# Side-chain edits in a nanobody designed against the thioesterase PaaI

Target, the bacterial acyl-coenzyme A thioesterase PaaI: MSHKAWQNAHAMYENDACAKALGIDIISMDEGFAVVTMTVTAQMLNGHQSCHGGQLFSLADTAFAYACNSQGLAAVASACTIDFLRPGFAGDTLTATAQVRHQGKQTGVYDIEIVNQQQKTVALFRGKSHRIGGTITGEA

Starting nanobody (VHH): EVQLVESGGGLVQTGDSLRLSCAASGSTVIIGEMAWFRQAPGKQRELVARVILGQSPSYADFAKVRFTISRDTAKQTVYLQMSSLRPEDTAVYYCAVRHGLNEYWGQGTQVTVSS

The two are predicted to dock like this:
């Protein structure tokens, strides 16, 4: 049910200075699943006038973090890979969708796709999560 | 400040089809979760169908075969296509959306199925 996933996301987002600074909004939450958006600003551009790869990585990593913590067990990234497939430009609305592929007791694997407002794939990201003990809200 | 407006209810006969729609307005943020509930007289409100952006729709058992939920994200509108209607489907149908911890509800639209 999405309510529990939203409770965990809300608890994380309250102090997520990075997501707030990037203007990342959470659109959808479910167990092992998150959809977030970001508008590309001029301050995110590289020297070629496209969205910096680090900003695309941060967007995908944010979707990944909310998805892998959605069940309430605290988890961090242990490994991530990203493929940059299409440039993002200032004014683009980018949507990152994170989906669990496998969740073991300690380790999870998640796929994240970033699309633009024309539904074209901008980046593909795979994250491996590691549960570190404890819960997001402090509840068992 | 999300406002929900349901439409498409009415009086129909057993076996008929109806399409309900619900438009969400007053939000500048894309609404990720939209659902239909129903409440028959003297009964508890119950989930009919739900769609979460990026996922396949889910349905209550009674709705799986006869009802289809869909959405138009650009219009922020959710639909319920109801087929092979039965008198048991008579209820007020409510549109609901969730954003974060907040749930928003429409005023409801009456569906009455006569035998």
């Amino acid at each position: 049910m999405s309510h529990k996933a939203w409770q965990n996301a809300h608890a994380m987002y309250e102090n997520d200075a990075c997501a707030k600074a990037l203007g990342i909004d959470i659109i959808s939450m479910d167990e092992g699943f998150a959809v977030v958006t970001m508008t590309v600003t001029a301050q995110m551009l590289n020297g070629h006038q496209s969205c910096h790869g680090g900003q695309l990585f941060s967007l995908a990593d944010t979707a990944f973090a909310y998805a892998c913590n959605s069940q309430g067990l605290a988890a961090v990234a242990s490994a991530c890979t990203i493929d940059f497939l299409r440039p993002g430009f200032a004014g683009d609305t980018l949507t990152a969708t994170a989906q669990v592929r496998h969740q073991g007791k300690q380790t999870g694997v998640y796929d994240i796709e970033i699309v633009n407002q024309q539904q074209k794939t901008v980046a593909l990201f795979r994250g491996k999560s590691h549960r570190i003990g404890g819960t997001i809200t402090g509840e068992a | 400040e999300v406002q929900l407006v349901e439409s498409g209810g009415g009086l129909v006969q057993t076996g008929d089809s109806l399409r309900l729609s619900c438009a969400a307005s007053g939000s500048t943020v894309i609404i990720g979760e939209m659902a239909w509930f129903r409440q028959a007289p003297g009964k508890q409100r119950e989930l009919v169908a739900r769609v979460i952006l990026g996922q396949s729709p889910s349905y209550a058992d009674f709705a799986k075969v006869r009802f289809t939920i869909s959405r138009d994200t650009a219009k922020q509108t959710v639909y319920l296509q109801m087929s092979s209607l039965r008198p048991e489907d008579t209820a007020v149908y409510y549109c609901a959306v969730r954003h974060g911890l907040n749930e928003y509800w429409g005023q409801g639209t009456q569906v009455t199925v006569s035998s």

The site spanned the target's N-terminus, the following helix and a neighbouring pair of strands. Residues are numbered sequentially along each chain, not by an antibody scheme. In the starting design, the binder's CDR3 loop lay against the helix around target Trp6, CDR1 reached target Ser2, Ile27 and Ser28, and CDR2 covered target Asp30 and Phe33.

All structures and outcomes were computed rather than measured, and real binding may differ. Each variant was made from and compared with the current lead, the best design up to that point.

## Gly32→Ala

Binder Gly32, in CDR1, formed a hydrogen bond from its backbone to target Ser28. The predicted consequence of alanine for complex formation was a large loss. The variant could not be placed reliably on the target, so no contacts were available to explain the cost of an added methyl group.

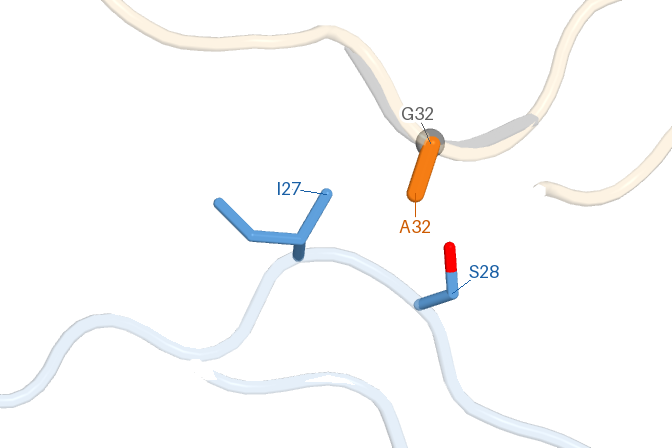
Gly32→Ala overlaid on the earlier pose near target Ile27 and Ser28, with the old residue in gray, the new one in orange and target residues in blue. Throughout, dashed lines are the polar contacts of just the one model drawn; a bond that most other predictions lack is treated as absent in the text.

## Arg98→Lys

Binder Arg98, in CDR3, hydrogen-bonded to target His3 and lay against His3 and Trp6. With lysine there, affinity was expected to fall sharply. No dependable binding mode emerged, suggesting that positive charge alone could not stand in for arginine.

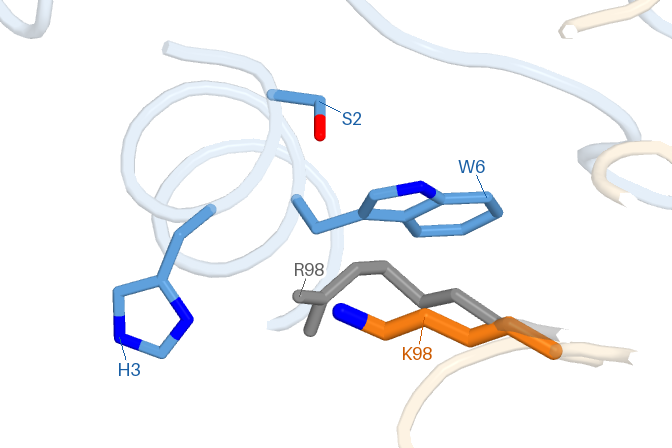
Arg98→Lys beside target Ser2, His3 and Trp6.

## Leu53→Asn

Binder Leu53, in CDR2, only grazed target Ile27, Ser28, Phe33 and Val35. Asparagine left predicted affinity greatly diminished versus the current lead, and the binder's position became uncertain. This strand surface is largely nonpolar and may suit leucine better than an amide in need of hydrogen-bond partners.

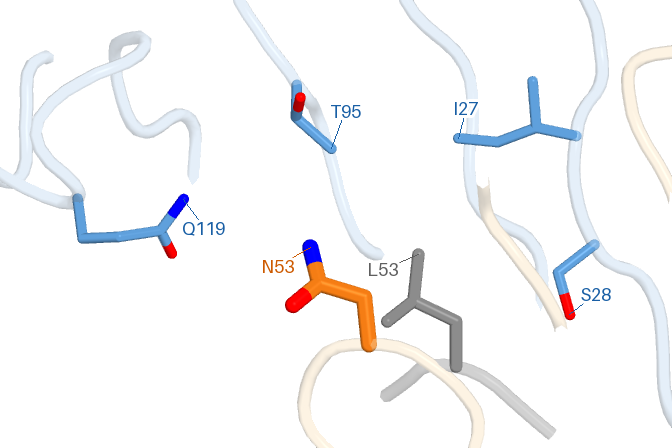
Leu53→Asn with target Ile27, Ser28, Thr95 and Gln119.

## Leu101→Phe

Binder Leu101, in CDR3, rested on target Trp6, Gln7 and His10. Phenylalanine brought a predicted gain in complex formation, and this variant became the current lead.

The ring kept target Trp6 and His10, gave up Gln7, and reached Ala9, Tyr13 and Ile26. The larger aromatic side chain probably filled the space between helix and strand more completely, burying nonpolar surface on both.

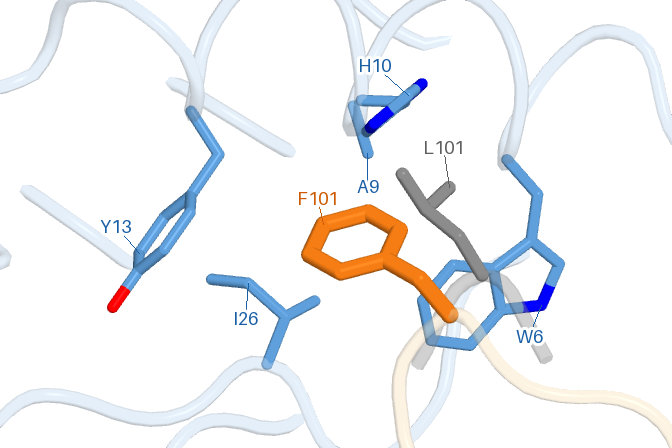
Leu101→Phe among target Trp6, Ala9, His10, Tyr13 and Ile26, with the earlier binder overlaid on the new pose.

## Arg50→Gly

Binder Arg50, in CDR2, made only marginal contact with target His3 and Asp30. With glycine in its place, affinity was expected to decrease.

Gly50 had no consistent target partner. Binder Glu33 gained packing against target Trp6 and hydrogen bonds to Trp6 and the Met29 backbone, while binder Ile52 lost its contact with target Asp30. Arginine may have supported the arrangement of its neighbours, a role the new bonds apparently did not replace.

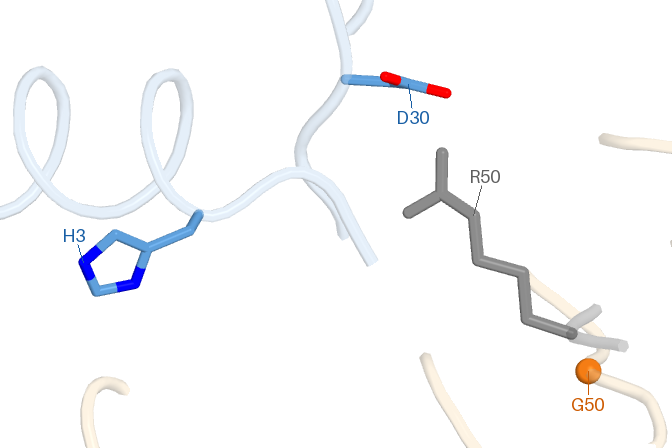
Arg50→Gly near target His3 and Asp30.

## Arg98→Ser

In the current lead, binder Arg98 hydrogen-bonded to the backbone of target Met1 and leaned on Trp6. The computed effect of serine on complex formation was a heavy loss, with no reliable docking geometry. Serine was probably too short to reach either partner.

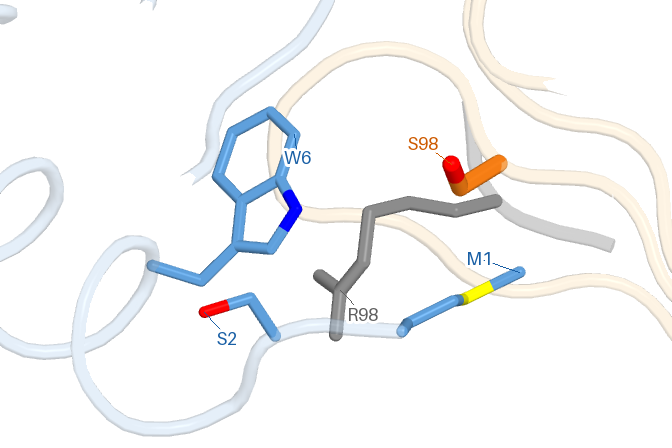
Arg98→Ser with target Met1, Ser2 and Trp6.

## Ile52→Leu

Binder Ile52, in CDR2, sat against target Asp30. Leucine lowered predicted affinity relative to the current lead. It touched both target Asp30 and Phe33, so the contacts did not explain the decline. Isoleucine's branching near the backbone may better suit the local loop shape.

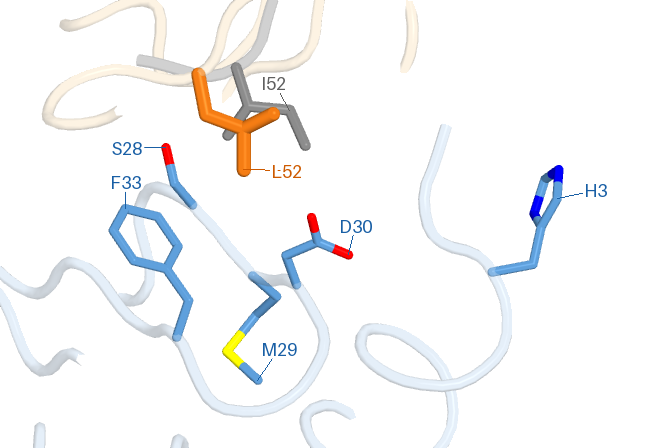
Ile52→Leu with target His3, Ser28, Met29, Asp30 and Phe33.

## Arg98→Glu

This edit reversed the charge of binder Arg98, which contacted target Trp6 and the Met1 backbone. With glutamate, affinity was expected to drop.

Glu98 lay against target Met1 and Trp6 but lacked the backbone hydrogen bond. Binder Glu33 gained a hydrogen bond to target Trp6, binder Arg50 met target Met1, and binder Ile30 left target Ile27. Losing a hydrogen-bond donor may have contributed. However, glutamate fared less badly than lysine, so neither charge nor donor ability alone explained this position.

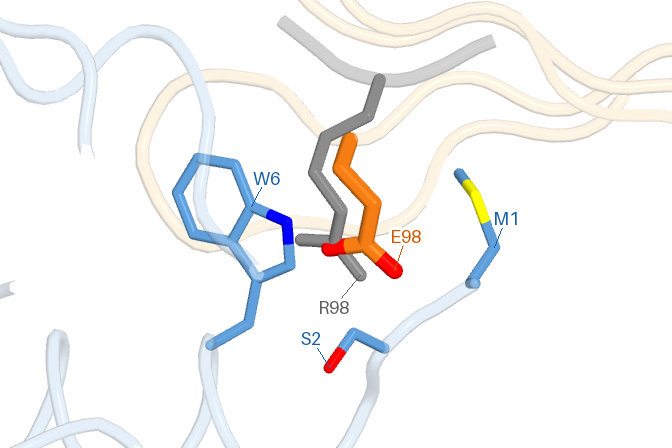
Arg98→Glu beside target Met1, Ser2 and Trp6.

## Arg50→Pro

Proline replaced binder Arg50, which skirted target His3 and Asp30. Modelled affinity fell far below that of the current lead, and no convincing complex was obtained. Like glycine, proline removed the long side chain. Its constrained backbone and missing amide hydrogen may also have distorted the strand leading into the CDR2 loop.

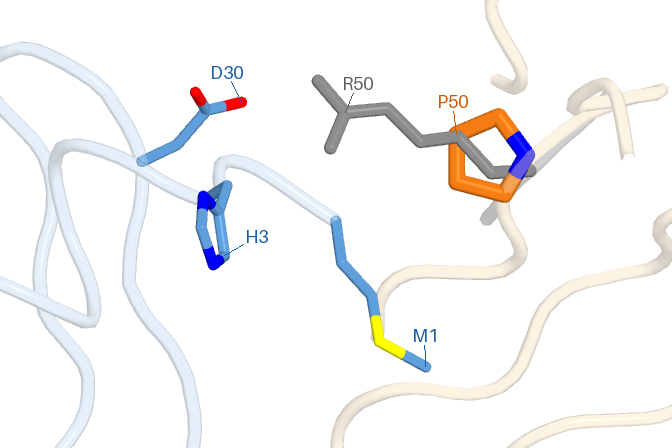
Arg50→Pro near target Met1, His3 and Asp30.

## Gln55→Arg

Binder Gln55, in CDR2, lay against target Phe33 in the current lead. The predicted consequence of arginine was a gain in complex formation, and the edit was carried forward with Phe101.

Arg55 packed against target Asp30 and Phe33 and formed a salt bridge with Asp30. An acid next to an aromatic ring probably suits arginine, which offers both a complementary charge and a long side chain for packing.

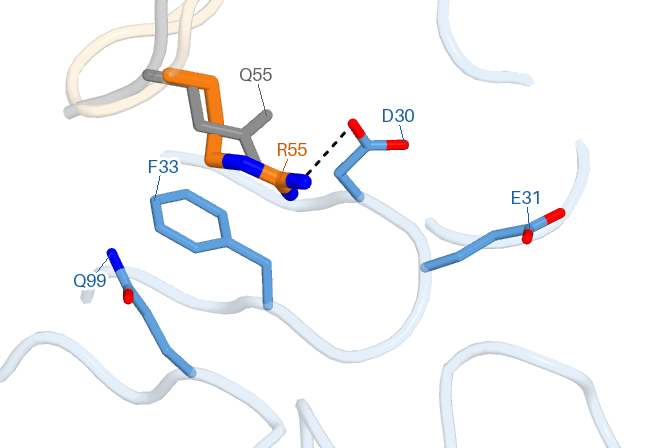
Gln55→Arg with target Asp30, Glu31, Phe33 and Gln99.

## Glu103→Ser

Binder Glu103, in CDR3, rested against target Met1. With serine, affinity was expected to stay about the same, and the current lead was kept. Ser103 hydrogen-bonded to the target Met1 backbone instead, which may have offset the lost packing.

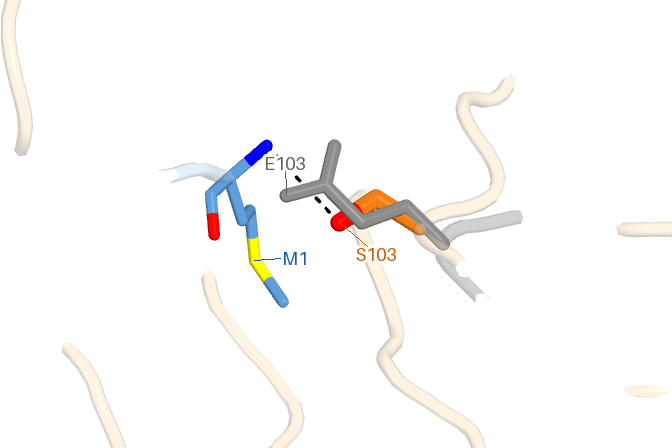
Glu103→Ser beside target Met1.

## Glu33→Ile

Binder Glu33, in CDR1, contacted target Met1 in the current lead. Isoleucine left predicted affinity much diminished, and the binder had no well-defined placement. Glutamate had formed hydrogen bonds to the target in several earlier models, so this position may need a flexible polar side chain.

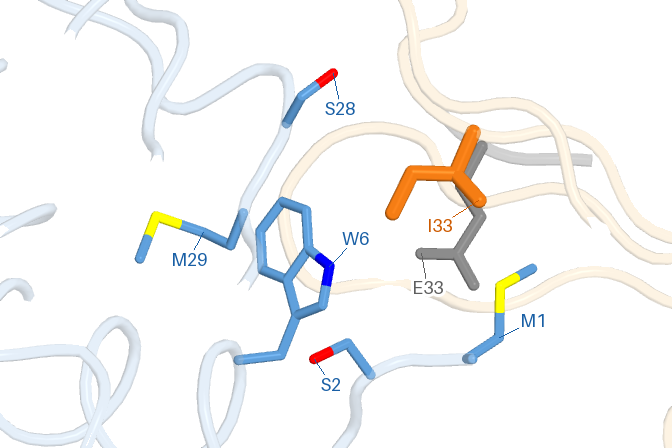
Glu33→Ile with target Met1, Ser2, Trp6, Ser28 and Met29.

## Phe101→Ile

Binder Phe101 sat among target Trp6, Ala9, His10, Tyr13 and Ile26. Isoleucine produced a computed loss in complex formation. Ile101 retained only target Trp6 and His10. Together with the original leucine, this suggested that smaller aliphatic side chains could not span helix and strand as the ring did.

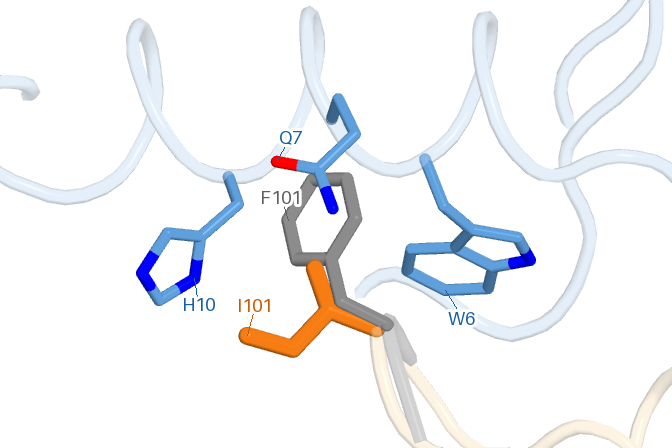
Phe101→Ile near target Trp6, Gln7 and His10, with the earlier binder overlaid on the new pose.

## Gly32→Tyr

Tyrosine replaced binder Gly32, whose backbone hydrogen-bonded to target Ser28. With this edit, affinity was expected to increase, and the variant became the current lead.

Tyr32 lay across target Ile27, Ser28 and Val35. Binder Glu33 gained hydrogen bonds to target His3 and Trp6, and binder Arg55 gained one to the target Glu31 backbone, while binder Ile30 lost contact with target Ile27. The alanine result therefore did not reflect a simple lack of room. Replacing glycine may carry a cost that a ring covering the strands can repay and a methyl group cannot.

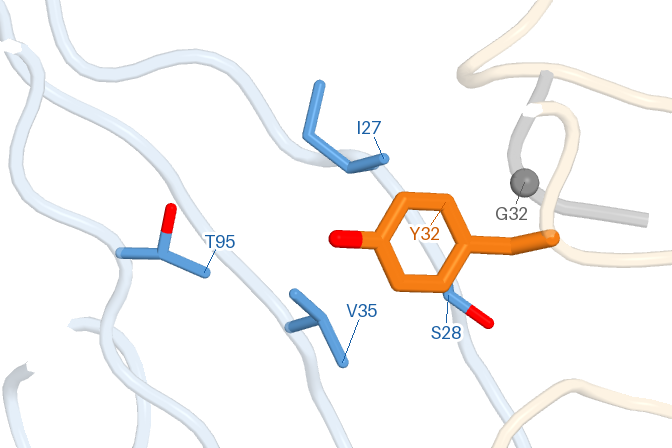
Gly32→Tyr with target Ile27, Ser28, Val35 and Thr95.

## Arg55→Tyr

Binder Arg55 packed against target Asp30 and Phe33, with a salt bridge to Asp30 and a hydrogen bond to the Glu31 backbone. Tyrosine reduced predicted affinity steeply versus the current lead, and no trustworthy arrangement of the complex was found. A neutral ring cannot form the salt bridge. Because neutral glutamine had been tolerated, tyrosine's bulk and rigidity probably contributed as well.

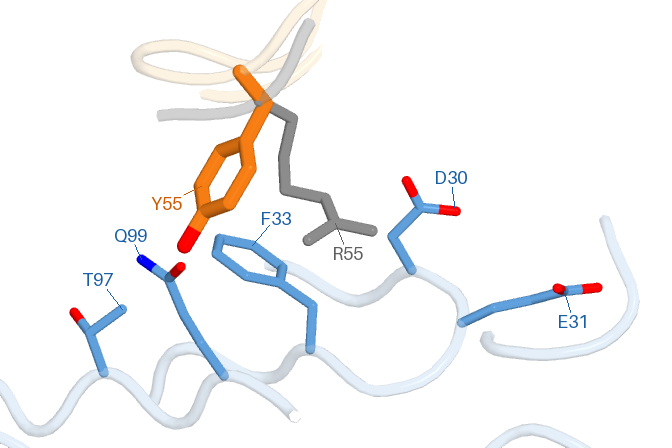
Arg55→Tyr overlaid on the earlier pose near target Asp30, Glu31, Phe33, Thr97 and Gln99.

## Gly32→Tyr + Gln55→Arg + Leu101→Phe

The best design overall carried these three edits: EVQLVESGGGLVQTGDSLRLSCAASGSTVIIYEMAWFRQAPGKQRELVARVILGRSPSYADFAKVRFTISRDTAKQTVYLQMSSLRPEDTAVYYCAVRHGFNEYWGQGTQVTVSS

Its predicted binding was far better than that of the starting nanobody, although its interface was modelled with only moderate confidence.

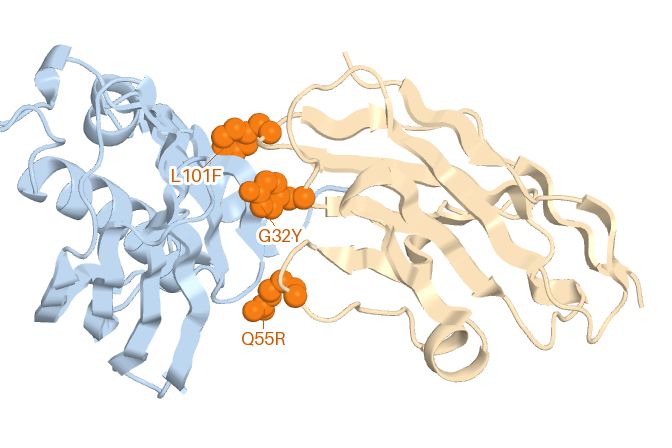
The final complex, with the target in pale blue, the binder in pale orange and side chains that differ from the start as orange spheres.

## What the predictions favored against PaaI

The predictions favored large side chains at three binder positions. Position 101 preferred an aromatic ring joining the target helix, from Trp6 to Tyr13, to Ile26. Position 32 did best with tyrosine over target Ile27, Ser28 and Val35. Position 55 preferred a long, positively charged side chain beside target Asp30 and Phe33.

Around these, the models favored keeping binder Glu33, Arg50 and Arg98 facing the target's N-terminal segment, and binder Ile52 and Leu53 by the strands. Binder position 103 accepted either glutamate or serine.

The edits to avoid most were alanine at binder position 32, isoleucine at 33, proline at 50, asparagine at 53, tyrosine at 55, and lysine or serine at 98. Glycine at 50, leucine at 52, glutamate at 98 and isoleucine at 101 carried smaller but clear predicted costs. Neither chemical similarity nor sparse contact with the target made a residue safe to replace in these models.